An exposed strand is an awkward thing to bind. Its backbone can already hydrogen-bond with water, so a partner must replace those bonds in good register while also suiting the greasy and charged side chains nearby. That is the problem posed by this site on an invasion associated locus B family protein from Rhodobacterales, approached here with a 64-residue minibinder. All structures and binding effects are computed rather than measured, and may be mistaken.

The target sequence is: MKIWLGALGISLGLAHPLAAQENGKLPWSVNCGNPGIGTELVCEMTQSIVLTENNQRLTSIAFVKPAGKGETEAVLTLPFGLLFSEGLIAKVDDVEVARLEFLTCEAQGCFARSPVSSEWMSALRTGNQLTIESKNTAGDPISFGFDLTGFSKVSDLLP

The starting binder is: MRISLSLPFSPDDDDDEKDRAKIEAMKEINRILREAAEKGEPLSPEQRREIIEIAKRYGINLEA

The predicted pose of the binder on its target:
């Protein structure tokens, strides 16, 4: 289990406490570190959105990149109450780019992850909005939108 | 030694150079740490001072 992915987004929600609320800032934050002594750096770019009145129910996506080698991975944190059996569909500007499966749920939400293909990466760099489509337990469509403003700029910063 | 860095981003293009410099500083500290680990040797006093100075200048968190 990768240490940065094993952080399970508890810090991800806290890493972006006001991003959705502040005008004039890009919607991304960057976190880098060495997961262990003598290892390559791992950097991630994260967007979080507070969905509920109590500010504790966050929706987030993190794109995680180990320096030098390895494939970028998308890690989603989503609220409870989604229908697991159908998974998740990722779209950029209404074009399907990926499907993700739920991994597990913990106290702060449910997690899903997927490798980011070259096609998905290309869409992220040129698109405007990433939408994660799901259904609630009643079978109603539910979607979560992420603003791709600055994605290319921030992504190019990651080593 | 563990290192970490957190960057909120701004729409200002001038901040890109500052953020890139912080990432490059992270890479430099990690290069020093990896070289010492490859040799199986503790950091020298000079290496420790250099890491601390870089980290302070660029706002990089250090954990022993």
């Amino acid at each position: 289990m990768k240490i940065w992915l094993g952080a399970l987004g508890i810090s991800l929600g806290l890493a972006h406490p006001l991003a959705a609320q502040e005008n004039g800032k890009l919607p991304w934050s960057v976190n880098c570190g060495n997961p262990g002594i003598g290892t390559e750096l791992v950097c991630e770019m994260t967007q979080s959105i507070v969905l509920t009145e109590n500010n504790q129910r966050l929706t987030s996506i993190a794109f995680v990149k180990p320096a030098g080698k390895g494939e970028t991975e998308a890690v989603l944190t989503l609220p409870f109450g989604l229908l697991f059996s159908e998974g998740l569909i990722a779209k950029v500007d209404d074009v399907e780019v990926a499907r993700l499966e739920f991994l597990t749920c913990e106290a702060q939400g449910c997690f899903a992850r997927s490798p980011v293909s070259s096609e998905w990466m290309s869409a992220l760099r040129t698109g405007n909005q990433l939408t994660i489509e799901s259904k609630n337990t009643a079978g109603d469509p539910i979607s979560f939108g992420f603003d791709l403003t600055g994605f290319s700029k921030v992504s190019d910063l990651l080593p | 030694m563990r290192i970490s860095l957190s960057l909120p981003f701004s729409p200002d293009d001038d901040d890109d150079e500052k953020d890139r410099a912080k990432i490059e500083a992270m890479k430099e500290i990690n290069r020093i740490l990896r070289e010492a680990a490859e040799k199986g040797e503790p950091l020298s006093p000079e290496q420790r001072r250099e890491i601390i100075e870089i980290a302070k200048r660029y706002g990089i968190n250090l954990e022993a």

In the starting model, binder I3, L5 and L7 pair backbone to backbone with target N34, C32 and V30. A binder helix runs alongside, reaching from target K153 and L157 to the loop around target E40. Each candidate is built on the best design so far, and all mutations are in the binder.

The first candidate carries R2K and S6L. Binder R2 hydrogen-bonds to the backbone of target P35, and binder S6 to target N31. When introduced into this binder, the pair is predicted to impair binding severely. Both new residues merely graze the target and the binder shifts, perhaps because one or both hydrogen bonds help position the strand.

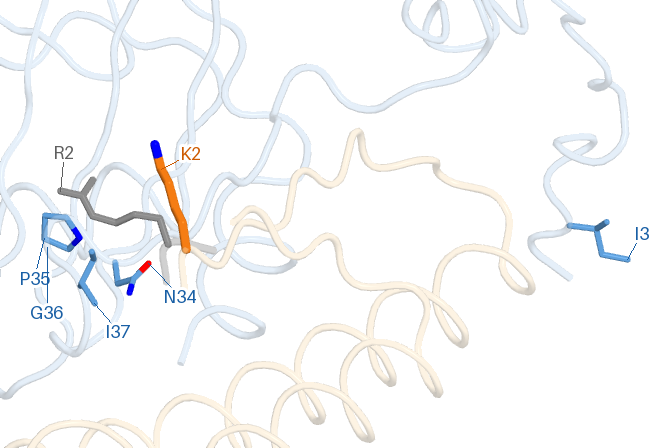
R2K near target N34 and P35, with the old side chain gray, the new one orange and target residues blue. Only one of the repeated predictions is pictured each time, with dashes for its possible hydrogen bonds; the discussion ignores those that don't recur across predictions.

Next come F9G and L33Y. Binder F9 rests against target L26, V30, V154 and L157, while binder L33 only brushes target N34. Predicted binding deteriorates sharply versus the best design so far, and no reliable complex emerges. Glycine may leave the loop too flexible, but the tyrosine could equally be responsible.

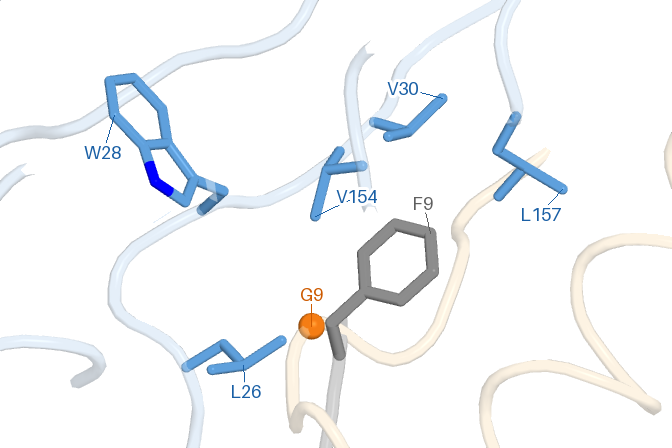
F9G laid onto the earlier pose, with target L26, V30, V154 and L157.

R34W and A37I alter the helix. Binder R34 lies along target G38, T39 and E40, forming a salt bridge with the glutamate, and binder A37 skims target I37 and G38. The sequence containing both is predicted to bind far more loosely. Tryptophan still covers part of the loop, while the isoleucine finds no lasting partner. Losing the charge pair plausibly contributes, as may the loss of strand contacts at target N34.

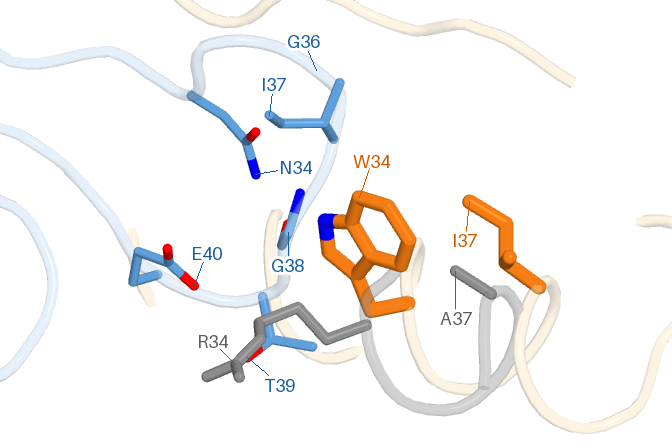
R34W and A37I beside target I37, G38, T39 and E40.

Another candidate combines L33Y, at the leucine brushing target N34, with R34K, at the arginine paired with target E40. Following these mutations, the binder is expected to bind much less tightly. In a shifted pose, tyrosine reaches target L41 but lysine hardly meets E40. Positive charge alone may not replace arginine's reach and broad guanidinium group.

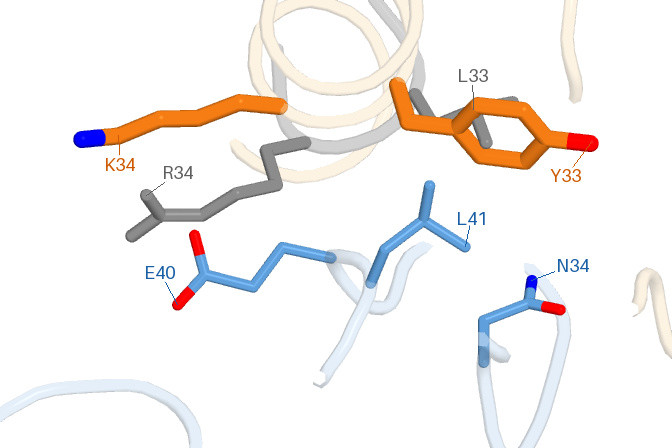
R34K and L33Y with target N34, E40 and L41, the old binder laid onto the new pose.

M26I replaces a methionine lying against target C32 and L41, and A37N an alanine at the fringe of target I37 and G38. Together they are predicted to impair binding greatly. The binder moves, its isoleucine meeting target L157 instead and its asparagine making no consistent contact. A short, branched side chain may be unable to reach where methionine does.

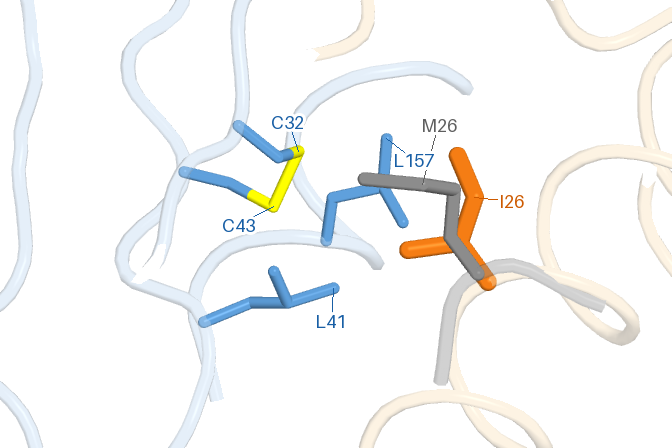
M26I with target C32, L41 and L157, the old binder laid onto the new pose.

I23F enlarges a residue touching target L157 and P159, while R34N shortens the partner of target E40. Computed binding falls far below that of the best design so far. Phenylalanine adds target V30, C32 and L158 to its neighbours, and the new asparagine hydrogen-bonds to the backbone of target G38 and T39. Yet the salt bridge goes, as does the pairing of binder I3 with target N34, so local gains may come at the expense of the wider fit.

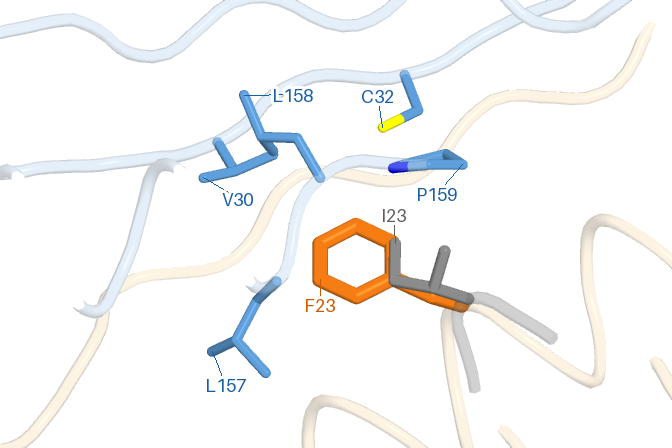
I23F among target V30, C32, L157, L158 and P159.

R2E and K27D reverse the charges of residues contacting target P35 and P159, respectively. This sequence is predicted to bind far more loosely, with no dependable placement on the target. Repulsion from acidic target residues is conceivable, but there are no contacts to support that explanation.

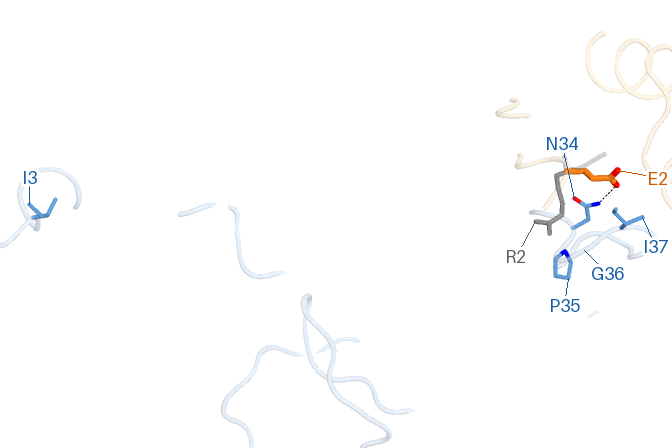
R2E near target N34, P35 and G36.

M1K and L7F sit at either end of the paired stretch. The backbone of binder M1 bonds to target N34, and binder L7 both pairs with and leans on target V30. With these changes, the binder is expected to hold much less tightly. Phenylalanine pairs with target C32 instead, and binder positions 1 and 3 lose their bonds to target N34. The strand appears to slip out of register.

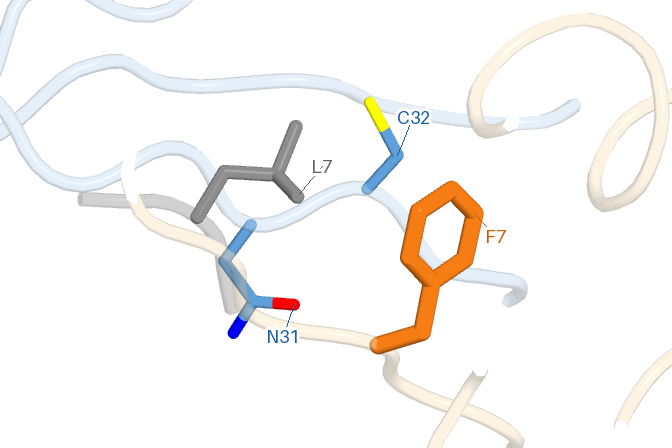
L7F with target N31 and C32, the old binder laid onto the new pose.

L7F, opposite target V30, is also tried with N30Y. Binder N30 hydrogen-bonds to the backbone of target T39 and touches target L41. Introducing both is predicted to weaken binding severely, and the binder's position becomes uncertain. Either ring might crowd a space suited to a smaller residue.

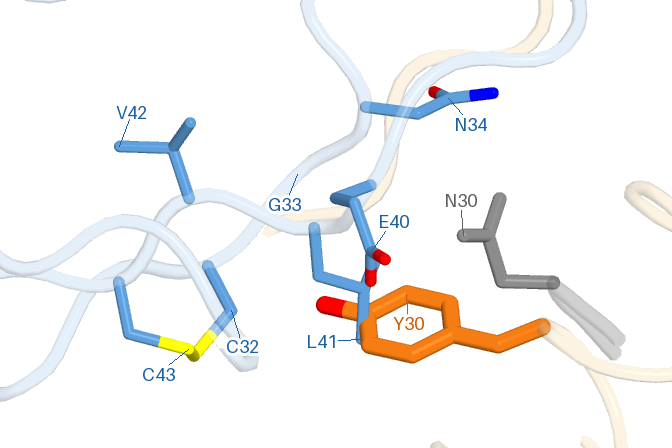
N30Y laid onto the earlier pose, with target N34, E40 and L41.

I3F and S4N change neighbours on the strand. Binder I3 pairs with target N34 and nestles against it and target L41, while binder S4 grazes target C32 and G33. Modelled binding deteriorates steeply. Asparagine remains peripheral, and phenylalanine keeps the packing but loses the backbone pairing. Binder L7 also stops leaning on target V30, suggesting a disturbance along the strand.

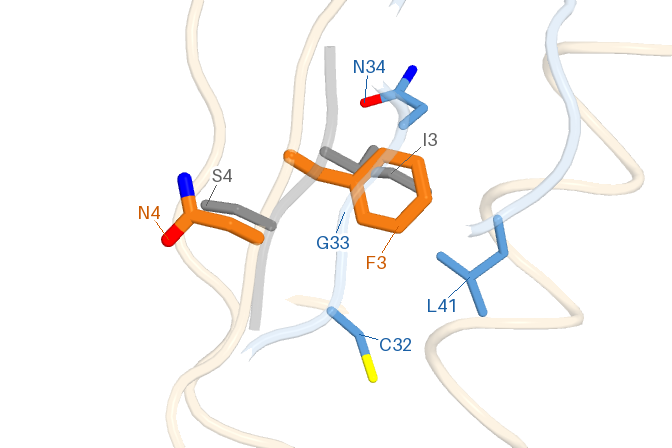
I3F and S4N beside target C32, G33, N34 and L41.

I3E puts a charge at the position touching target N34 and L41, and D16N removes one that pairs with target K153. The resulting sequence is predicted to bind much more loosely and has no trustworthy bound arrangement. A carboxylate beside leucine is probably costly to strip of water, though neither mutation is tested alone.

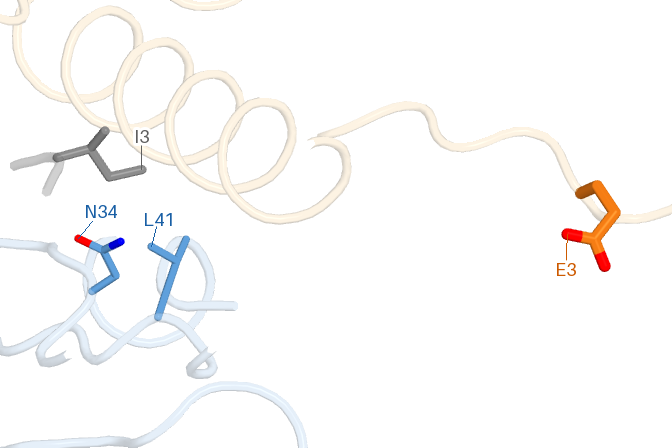
I3E laid onto the earlier pose, with target N34 and L41.

L5I reshapes the residue paired with target C32, and F9W enlarges the ring among target L26, V30, V154 and L157. Following these mutations, far weaker binding is expected. The complex cannot be modelled with confidence, so the cause stays open, although both changes preserve hydrophobicity and shape is therefore a reasonable suspect.

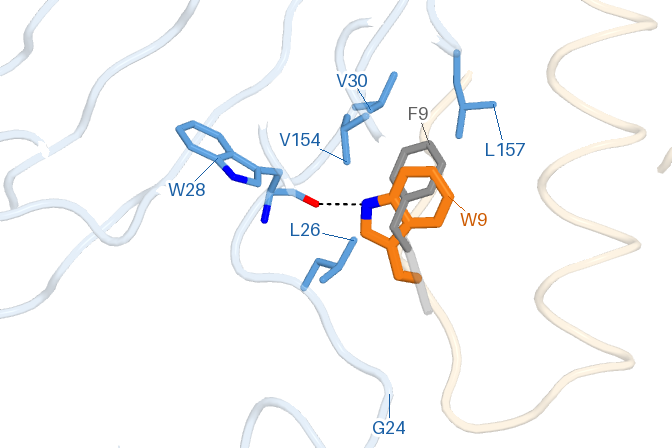
F9W among target L26, W28, V30, V154 and L157.

L7V trims the side chain on target V30, and R34Y replaces the arginine bridging to target E40. In this binder they are predicted to impair binding, though less drastically than the earlier pairs. Valine keeps the backbone pairing without the packing, and tyrosine covers target G38 and T39 without a salt bridge. New hydrogen bonds from binder F9 and S10 to target W28 and G24 may soften the loss.

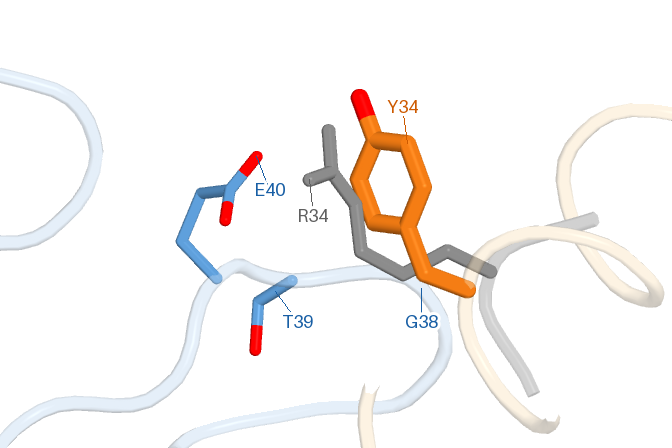
R34Y beside target G38, T39 and E40.

I3M and K27R retain the general chemistry at their sites, the first against target N34 and L41, the second against target P159. Predicted binding drops sharply versus the best design so far, which is still the starting sequence. No convincing pose is available to explain it. One possibility is that position 3 benefits from isoleucine's branching, which favors strand geometry.

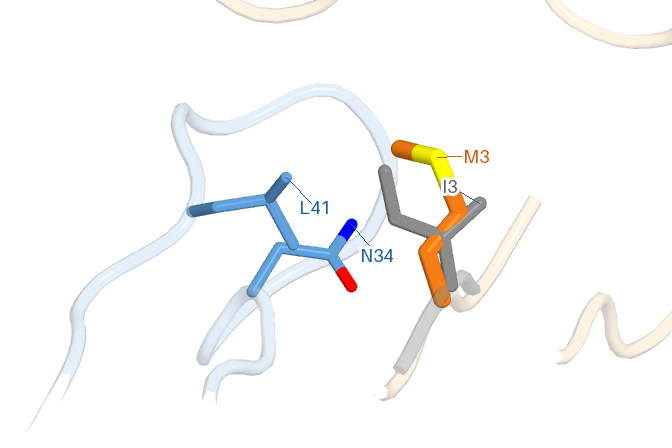
I3M with target N34 and L41.

S6Y replaces the serine bonded to target N31, and S10G one that lightly touches target L26 and K153. The sequence containing them is predicted to bind more tightly, and both are carried forward. Tyrosine lies across target S29 and N31, while glycine skims target G24 and K25. A flat ring may gain more by covering the strand than serine does from a hydrogen bond, and glycine may help the loop turn, but their shares cannot be separated.

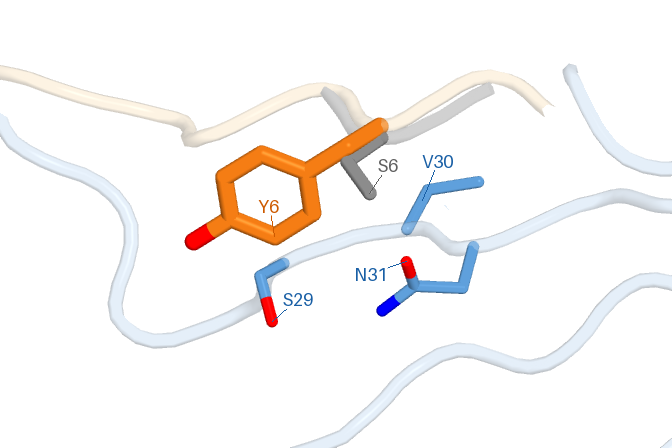
S6Y over target S29, V30 and N31.

On this new background come F9P and K27L. Binder F9 now pairs with the backbone of target L26 and contacts target L26, S29, V30, V154 and L157, and binder K27 touches target P159. Following these mutations, the binder is expected to bind more tightly, making this the best design so far. Proline settles against target W28 and S29, binder G10 takes over the backbone bond to target L26, and leucine spans target L41 and P159. Proline may preorganize the loop, while leucine offers a nonpolar side chain to a nonpolar surface. Either or both could supply the gain.

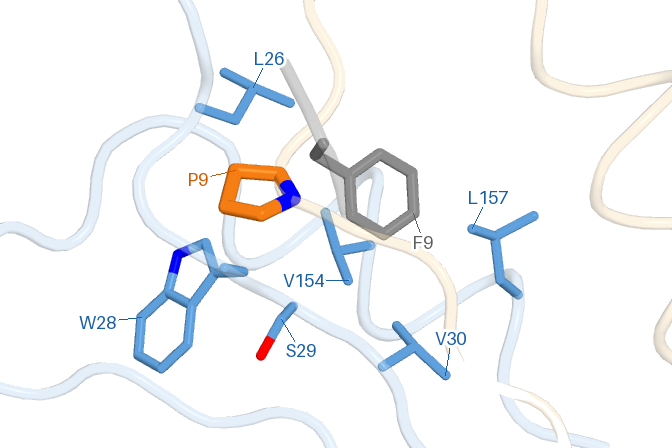
F9P with target L26, W28, S29 and V30.

L7K brings a charge to the residue on target V30, and I23L moves a branch in the side chain on target L157 and P159. When introduced together, they are predicted to damage binding badly, leaving no well-defined complex. Lysine is probably a poor neighbour for valine, though the helix change may also matter. Neither is kept.

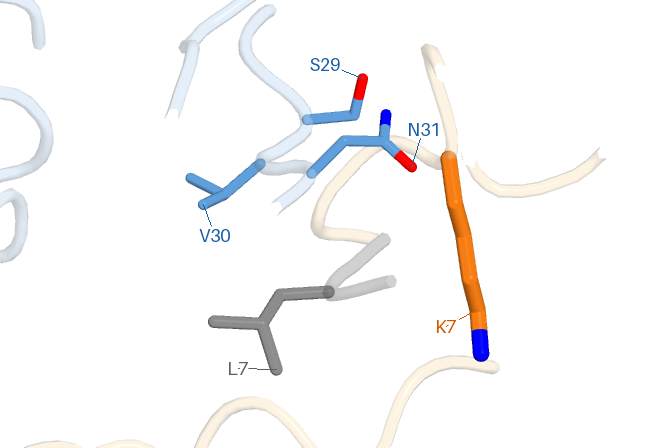
L7K laid onto the earlier pose, with target S29, V30 and N31.

D12H and D16Y both concern target K153, which binder D12 engages through its backbone and binder D16 through a salt bridge. Predicted binding holds roughly steady versus the best design so far, and the pair is not adopted. Histidine touches target G24, while tyrosine bonds to the backbone of target K153 and lies against it and target L157. The new contacts may simply balance those surrendered.

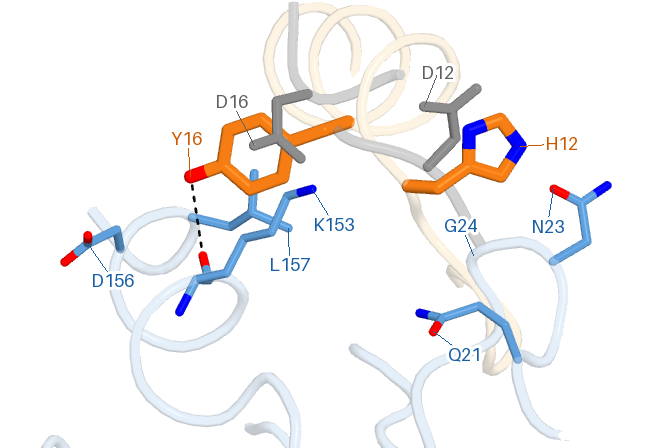
D12H and D16Y with target G24, K153, D156 and L157.

The best design overall carries S6Y, F9P, S10G and K27L. It is predicted to bind far better than the starting binder, and its interface is modelled with confidence.

Its sequence is: MRISLYLPPGPDDDDDEKDRAKIEAMLEINRILREAAEKGEPLSPEQRREIIEIAKRYGINLEA

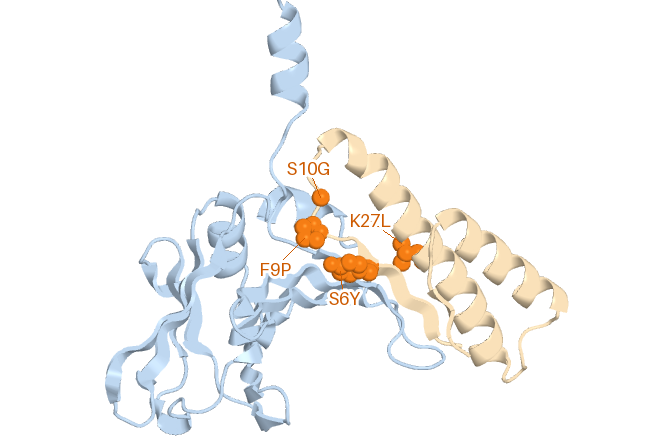
The whole final complex, with the target pale blue, the binder pale orange and side chains that differ from the start as orange spheres.

The predictions favor a binder whose strand stays in register, with I3, L5 and L7 pairing with target N34, C32 and V30. These aliphatic residues look best left alone, since every candidate altering one fares worse, whether the replacement is aromatic, charged or another aliphatic. Beside them, the favored binder has tyrosine at position 6 over target S29 and N31, then proline and glycine at positions 9 and 10 to meet target W28 and the backbone of target L26.

Along the helix, the predictions favor nonpolar binder I23, M26 and L27 over the surface formed by target C32, L41, L157 and P159. Polar contacts flank this patch. At one end, binder N30 bonds to the backbone of target T39 and binder R34 pairs with target E40. At the other, binder D13 and D16 pair with target K153, although the D16 bridge appears exchangeable for other contacts. The changes to avoid are those that unsettle the strand or give up the binder's arginine at position 2 or 34. Because every mutation is tried with a partner, each of these single-position preferences remains an inference.